User: The target is a DNA repair protein from Pseudomonadota, possibly a single domain of it: MNNVIEINGEKAVIAFDPEIQMLRGEFVGLNGGADFYAESVHALIEEGSKSLTVYLEMCREKGIEPRRKFSGRFNVRLDPDDHAAAVIAAAAAGKSLNEWIVRAIREAAE

The starting nanobody, numbered sequentially like the target, is: DVQLVESGGGLVQPGGSLRLSCAASESIAIFNIMAWYRQGPGEQRELVAVIFRNGKTKYADSVKGRFTISRDNAKNMVYLLMSNLRPEDTAVYYCNRYRGEPWGQGTQVTVSS

Co-folded model of the target and the binder:
């Protein structure tokens, strides 16, 4: 993904925010708004490191779990036609629906 | 979700001042940007002012030089000091984290002579 960077071991999504005319970063593995803003990429990385530090310290002070936990289990709602197509594709590949979806997710996320 | 309660609105003459307050149900210190928005009659909600955790501020051109946003992270409060008010500042004012939901009820500001 072209808009994902890593700061101090944490992944963040970056985008331009036209309303305030700044670059915006947001950490995606955290339980809260550890977003950060700057006018250049170099400054954005610096602000991301500061924002992460402030966020983690505040979680520690408040007793808040800072990181999201991902169980690996979730539910999706699909159009019935898409659901049927996925079942057929999995069967054609010799995979369970779960295995086929896992592979599709991995490829899409690369 | 953070619950937000806006207060301090009212009826004021042109040129007057008001101080709006926003009380948050939980710590706002984890949010980098807190903001004030407003929605006038028949209009879309618009951004008025933002304040970053580090104290930096930005304002809509229509209020620049007249409004001052501030935040008190220890008290979970955000403020909007409005001065030299004009009839076009008439709106319901809302606070929130920048790009956040849900919205509070807001506080009505009416500027009329």

Expert: All structures and binding changes here are computed estimates, and none has been tested by experiment.

User: What happens with I30G, I33V and Y98A in the nanobody?

Expert: This variant is predicted to bind worse. In CDR1, G30 gives up the packing on target Y55 and M58, though V33 keeps target Y37 and adds I20. In CDR3, A98 cannot make the tyrosine's hydrogen bonds to target D17 and E19. Either truncation could be responsible.

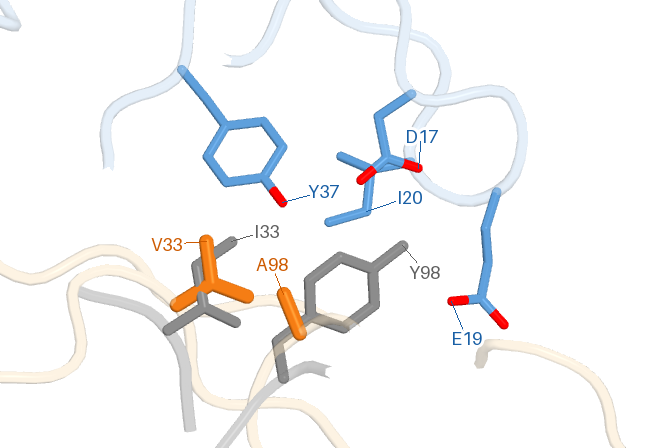
Y98A and I33V near target D17, E19, I20 and Y37, with old side chains gray, new ones orange and target residues blue. Here and below, any dashes link polar atoms that lie close in one sampled model; the text follows the consensus of the predictions, so the two can differ.

User: And N32T with R99F?

Expert: Computed binding goes down, and the complex cannot be modeled reliably. In the parent, N32 hydrogen-bonds to the backbone of target D35, and R99 forms a salt bridge with target D17. Phenylalanine cannot supply that charge, but its share of the loss is unknown.

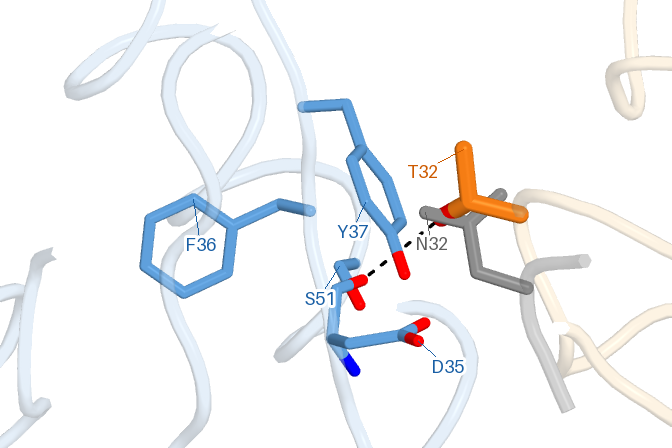
N32T near target D35, F36, Y37 and S51.

User: How about N32P, I33L and N54D?

Expert: Predicted binding is essentially unchanged. P32 lacks the hydrogen bond but still rests on target D35 and Y37, and L33 meets that tyrosine as isoleucine did. Binder position 54 has no lasting contact either way. The parent stays.

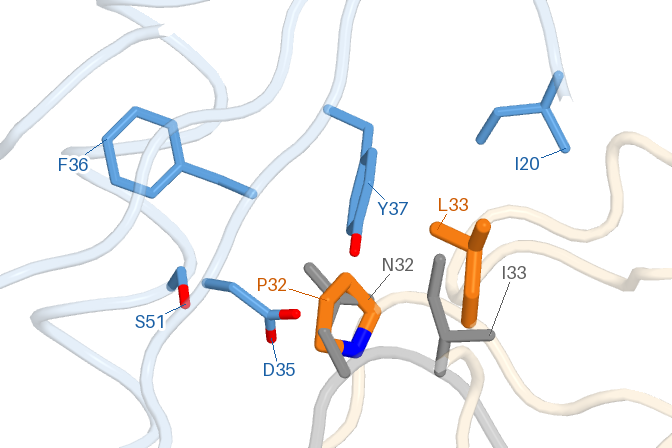
N32P and I33L near target I20, D35, F36, Y37 and S51.

User: What do S27R, I33F and R53G do?

Expert: The variant is predicted to bind much worse, with no trustworthy placement on the target. The edits enlarge S27 at the fringe of target K62, put a ring where I33 meets target Y37, and remove R53's packing on target V54. Their effects cannot be separated.

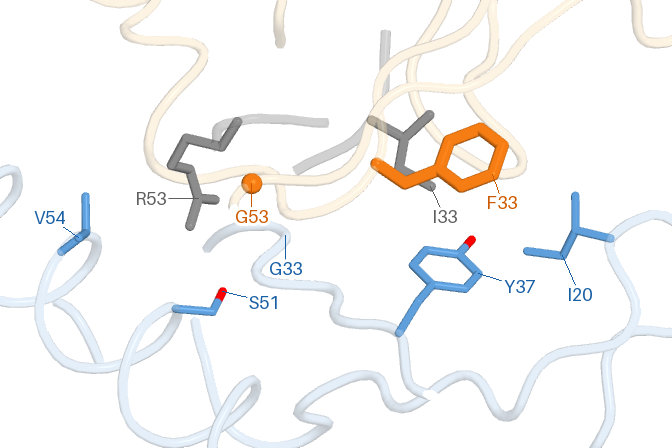
I33F and R53G near target I20, G33, Y37, S51 and V54.

User: What about F31M and K58I?

Expert: Computed binding drops, and how this variant docks is uncertain. The parent's F31 only grazes target G33, whereas K58 in CDR2 lies on target M22 and hydrogen-bonds to the I20 backbone. Isoleucine has no amine to donate such a bond, which may matter.

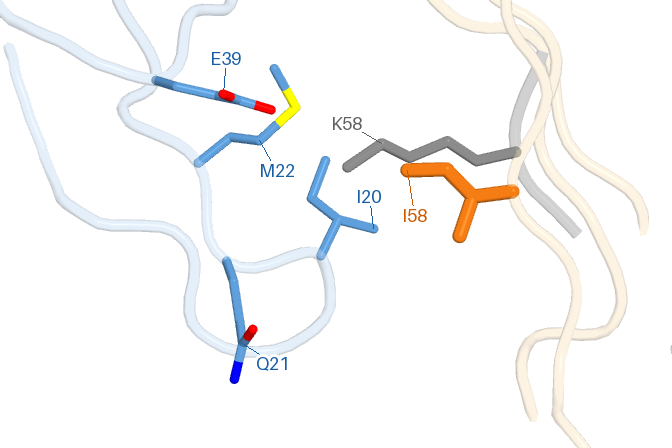
K58I near target I20, Q21, M22 and E39.

User: And I33L with F52L?

Expert: This pair is predicted to bind better and becomes the parent. L33 stays on target Y37, while the smaller L52 keeps target M22 but leaves the tyrosine. The binder shifts: its E26 pairs with target K62, and N32 trades its bond to the target backbone from D35 to Y37. Better seating may explain the gain.

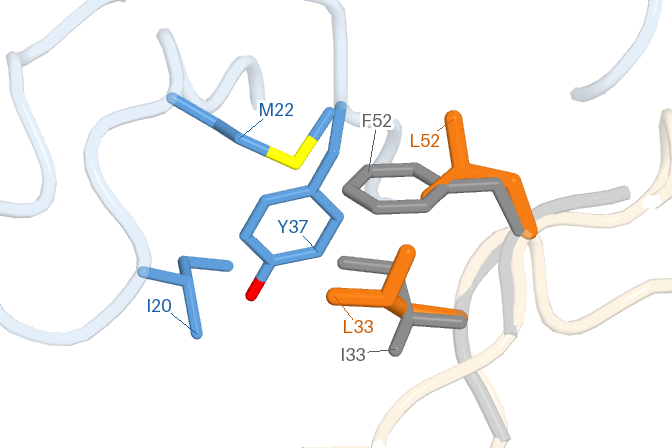
F52L and I33L near target I20, M22 and Y37, with the old binder laid onto the new pose.

User: What follows from I30D and R53L?

Expert: Computed binding goes down. The parent's I30 covers target V54 and M58, and R53 now makes a salt bridge to target E47 and a hydrogen bond to S51. Neither replacement keeps a steady contact. The swaps plausibly mismatch this helical face, offering charge to its nonpolar patch and hydrocarbon to its polar one.

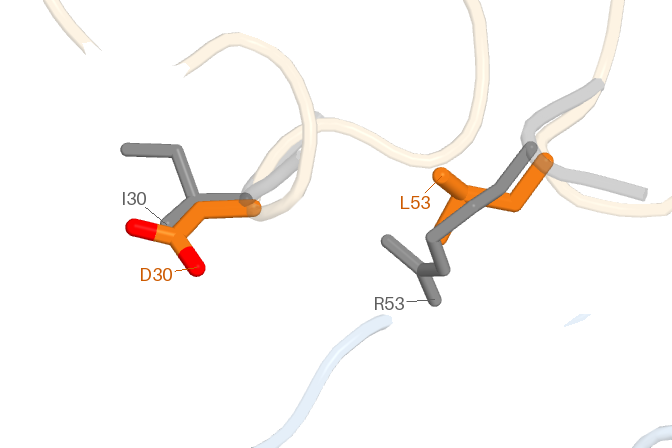
I30D and R53L, with the old binder laid onto the new pose and no target residue close enough to draw.

User: How do A29I and Y98R fare?

Expert: They are predicted to bind better, and both carry forward. I29 packs against target V54, which alanine hardly reached. R98 replaces the tyrosine's hydrogen bonds with salt bridges to target D17 and E19, still leaning on Y37. Added nonpolar contact and complementary charge could each contribute.

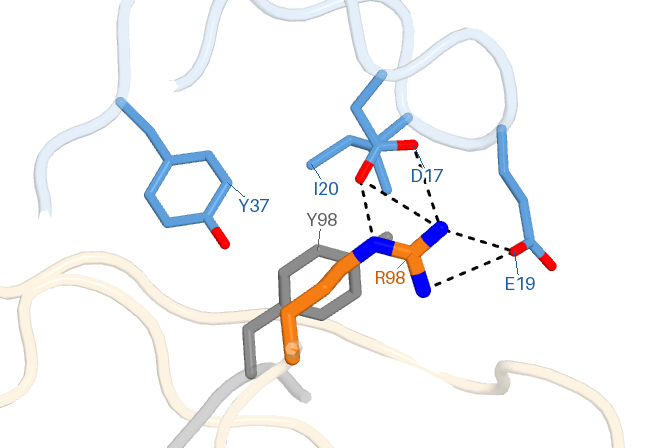
Y98R near target D17, E19, I20 and Y37.

User: What about L33V, L52M and R98S?

Expert: Binding is predicted to get worse. V33 still touches target Y37, and M52 keeps target M22 and Y37. S98 hydrogen-bonds to that tyrosine but leaves target D17 and E19 unpaired, a likely cost. Binder K58 also loses its salt bridge to target E39.

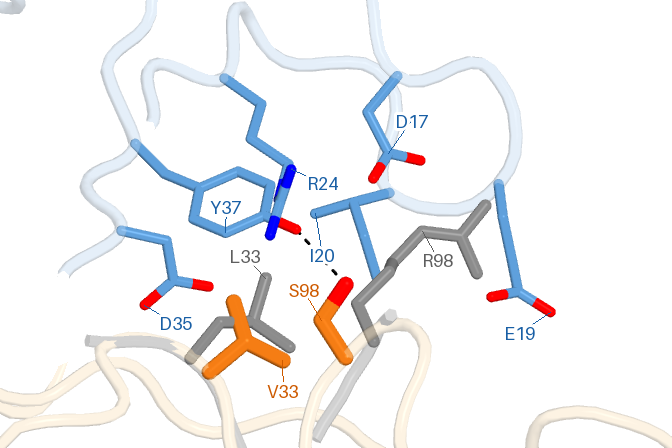
R98S and L33V near target D17, E19, I20, R24, D35 and Y37.

User: And N32Q with L33F?

Expert: Computed binding falls. Q32 adds hydrogen bonds to target E47 and the Y37 backbone, and F33 reaches target I20. However, binder L52 comes off target M22 and Y37, so the larger side chains may gain contacts at a neighbor's expense.

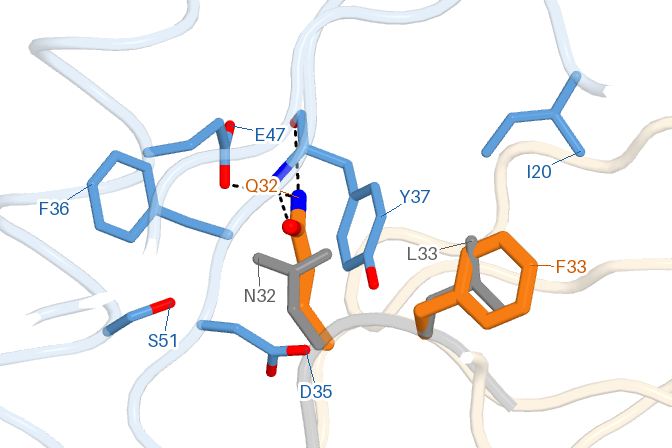
N32Q and L33F near target I20, D35, F36, Y37, E47 and S51.

User: What do I30L, N32T and R99I give?

Expert: This variant is predicted to bind worse. L30 adds target V54 to M58, T32 hydrogen-bonds to target E47, and I99 touches target R24 without the former like-charge pairing. Binder L52 loses target Y37, but overall the contacts do not explain the decline.

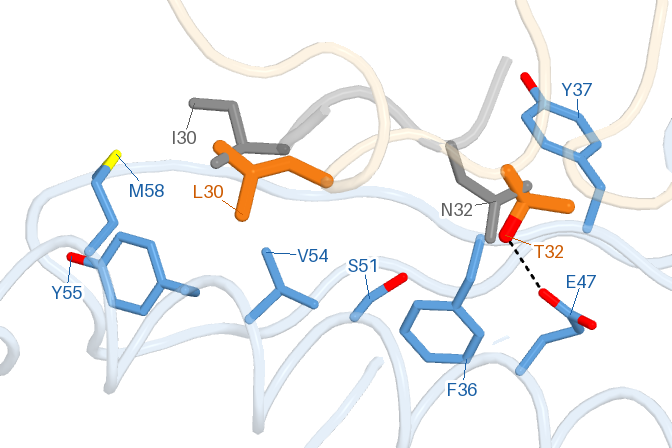
N32T and I30L near target F36, Y37, E47, S51, V54, Y55 and M58.

User: How about L33V and N54S?

Expert: Computed binding goes down sharply. V33 remains on target Y37, though binder N32 slips off it, and S54 loses only a glancing contact with target E47. Valine may fill the site less well than leucine, but these small changes hardly account for so large a drop.

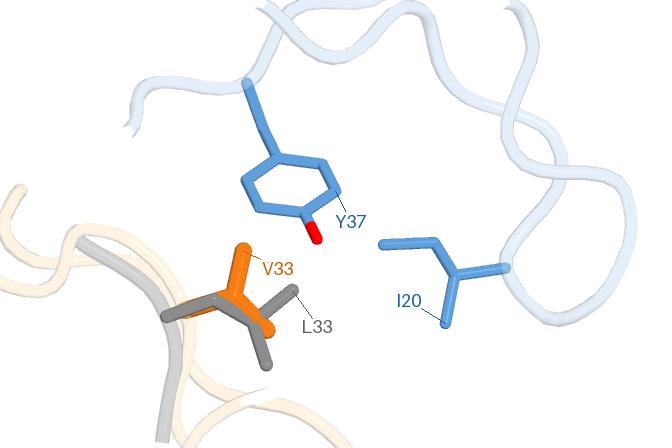
L33V near target I20 and Y37.

User: And N32K with R99L?

Expert: The pair is predicted to bind far worse. K32 leaves target F36 and Y37 for G33, and binder R53 loses its hydrogen bond to target S51. L99 still meets target R24. A long, positive side chain at binder position 32 seems to displace the binder.

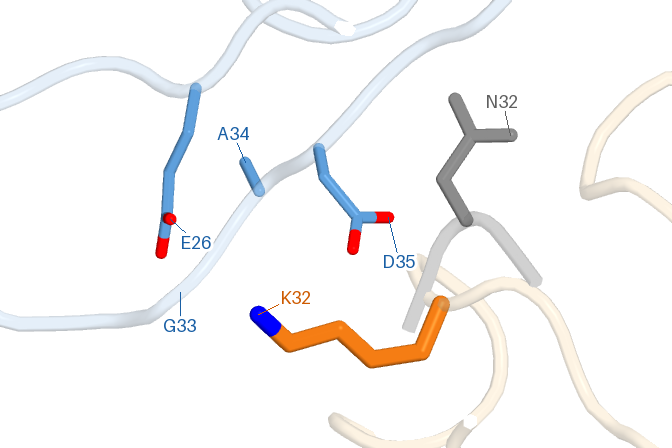
N32K near target E26, G33, A34 and D35, with the old binder laid onto the new pose.

User: What happens with L33F and L52D?

Expert: There is a large fall in computed binding. F33 keeps target Y37, but D52 abandons target M22 and Y37, and binder K56 loses its salt bridge to target E39. A carboxylate probably suits this nonpolar patch poorly, although the phenylalanine may also contribute.

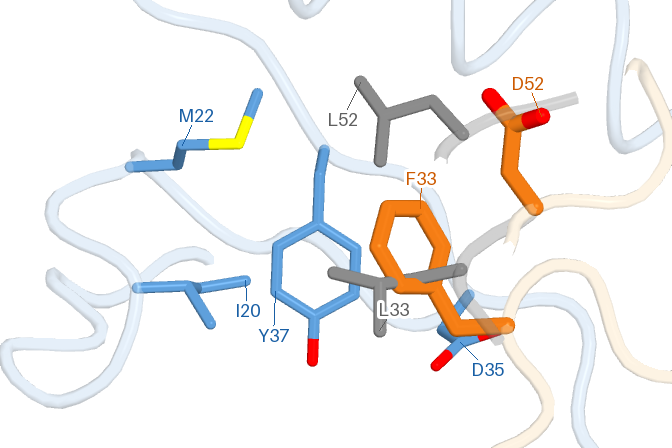
L33F and L52D near target I20, M22, D35 and Y37.

User: What about N32R, L33D and R99K?

Expert: Together they are predicted to bind much worse. R32 leaves target F36 and Y37 and sits near the positive target R24, which K99 still touches. D33 hydrogen-bonds to target Y37 but lies beside the negative D35. Repulsion may drive the accompanying shift, in which binder F31 replaces I29 and I30 on target V54 and M58.

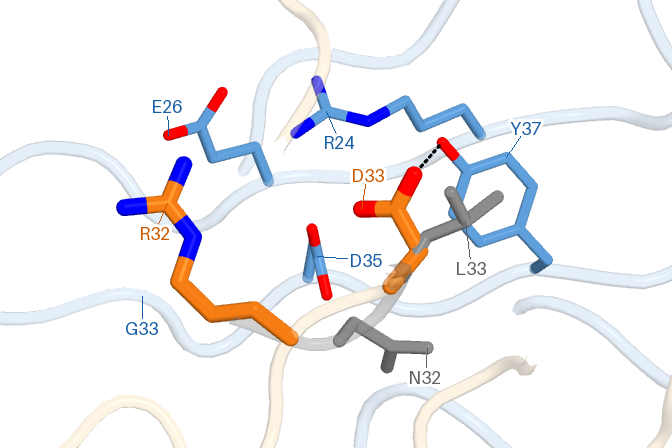
N32R and L33D near target R24, E26, G33, D35 and Y37, with the old binder laid onto the new pose.

User: And L33A with R98N?

Expert: Computed binding declines. A33 still meets target Y37, with less surface to offer. N98 hydrogen-bonds to that ring's hydroxyl but gives up the salt bridges to target D17 and E19. Like serine, it appears too short to engage them.

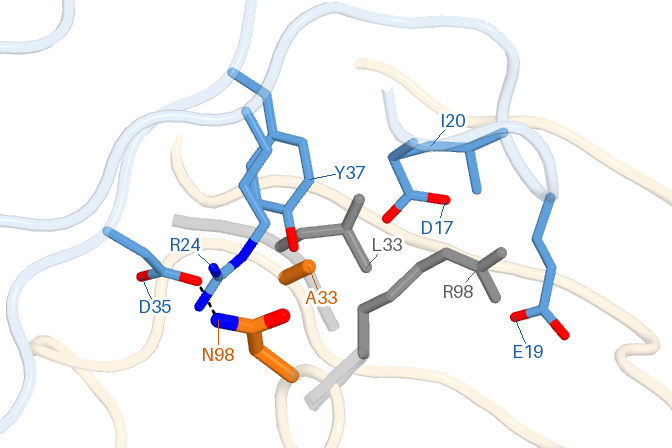
R98N and L33A near target D17, E19, I20, R24, D35 and Y37.

User: How do N32S, T57A and R98Y fare?

Expert: This variant is predicted to bind better and takes over as the parent. S32 sits against target F36 and hydrogen-bonds to E47 and the Y37 backbone. Y98 restores hydrogen bonds to target D17 and E19 and packs on I20 and Y37, so positive charge seems dispensable there. Binder position 57 stays clear of the target. No single edit can be credited.

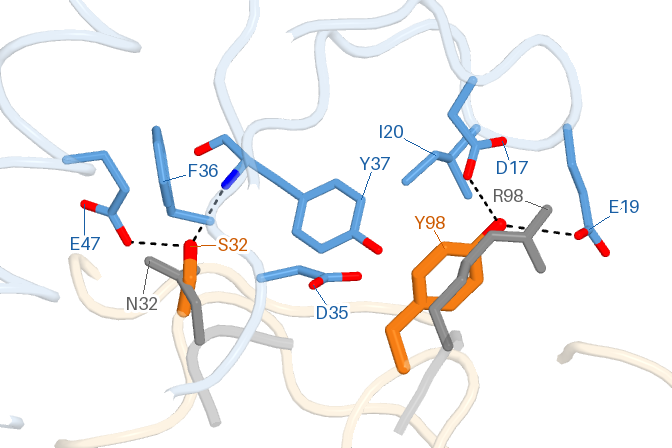
N32S and R98Y near target D17, E19, I20, D35, F36, Y37 and E47.

User: What about I29S and S32N?

Expert: Computed binding goes down steeply. S29 only brushes target V54, where isoleucine packed, and binder K58 loses a hydrogen bond to the target Q21 backbone. N32 retains serine's hydrogen bonds, which points toward the lost nonpolar contact, though neither edit is isolated.

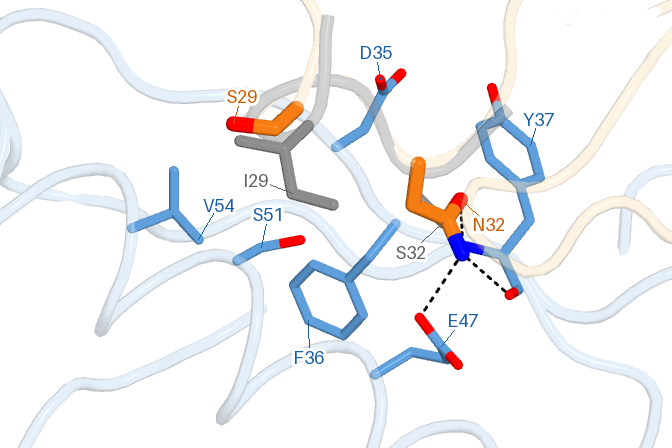
S32N and I29S near target D35, F36, Y37, E47, S51 and V54.

User: Which design comes out best?

Expert: The one carrying A29I, N32S, I33L, F52L and T57A, with Y98 back in place. It is predicted to bind far better than the start, with a confidently modeled interface: DVQLVESGGGLVQPGGSLRLSCAASESIIIFSLMAWYRQGPGEQRELVAVILRNGKAKYADSVKGRFTISRDNAKNMVYLLMSNLRPEDTAVYYCNRYRGEPWGQGTQVTVSS

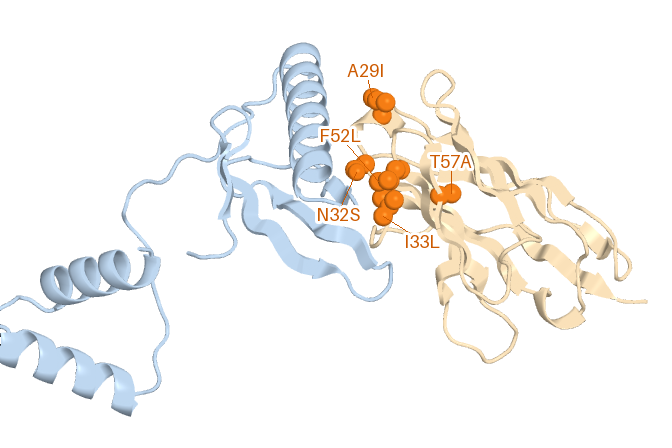
The final complex, with the target pale blue, the binder pale orange and side chains that differ from the start as orange spheres.

User: What does this target want from a binder?

Expert: The predictions favor nonpolar packing bordered by matched polar groups, though every variant combines edits, so individual preferences are inferred. Leucines at binder positions 33 and 52 cover target Y37 and M22, and isoleucines at 29 and 30 cover target V54. Binder position 32 does best in a design with a small serine bonding to target E47 and the Y37 backbone. Position 98 favors a long hydrogen-bond donor, tyrosine or arginine, that reaches target D17 and E19.

Around these, binder R53 pairs with target E47, K56 and K58 with target E39, R99 with target D17, and E26 with target K62. The predictions argue against acids at binder positions 30, 33 and 52, long positive side chains at 32, and short ones at 98. At 33, variants with phenylalanine, valine or alanine all fall short of their parents.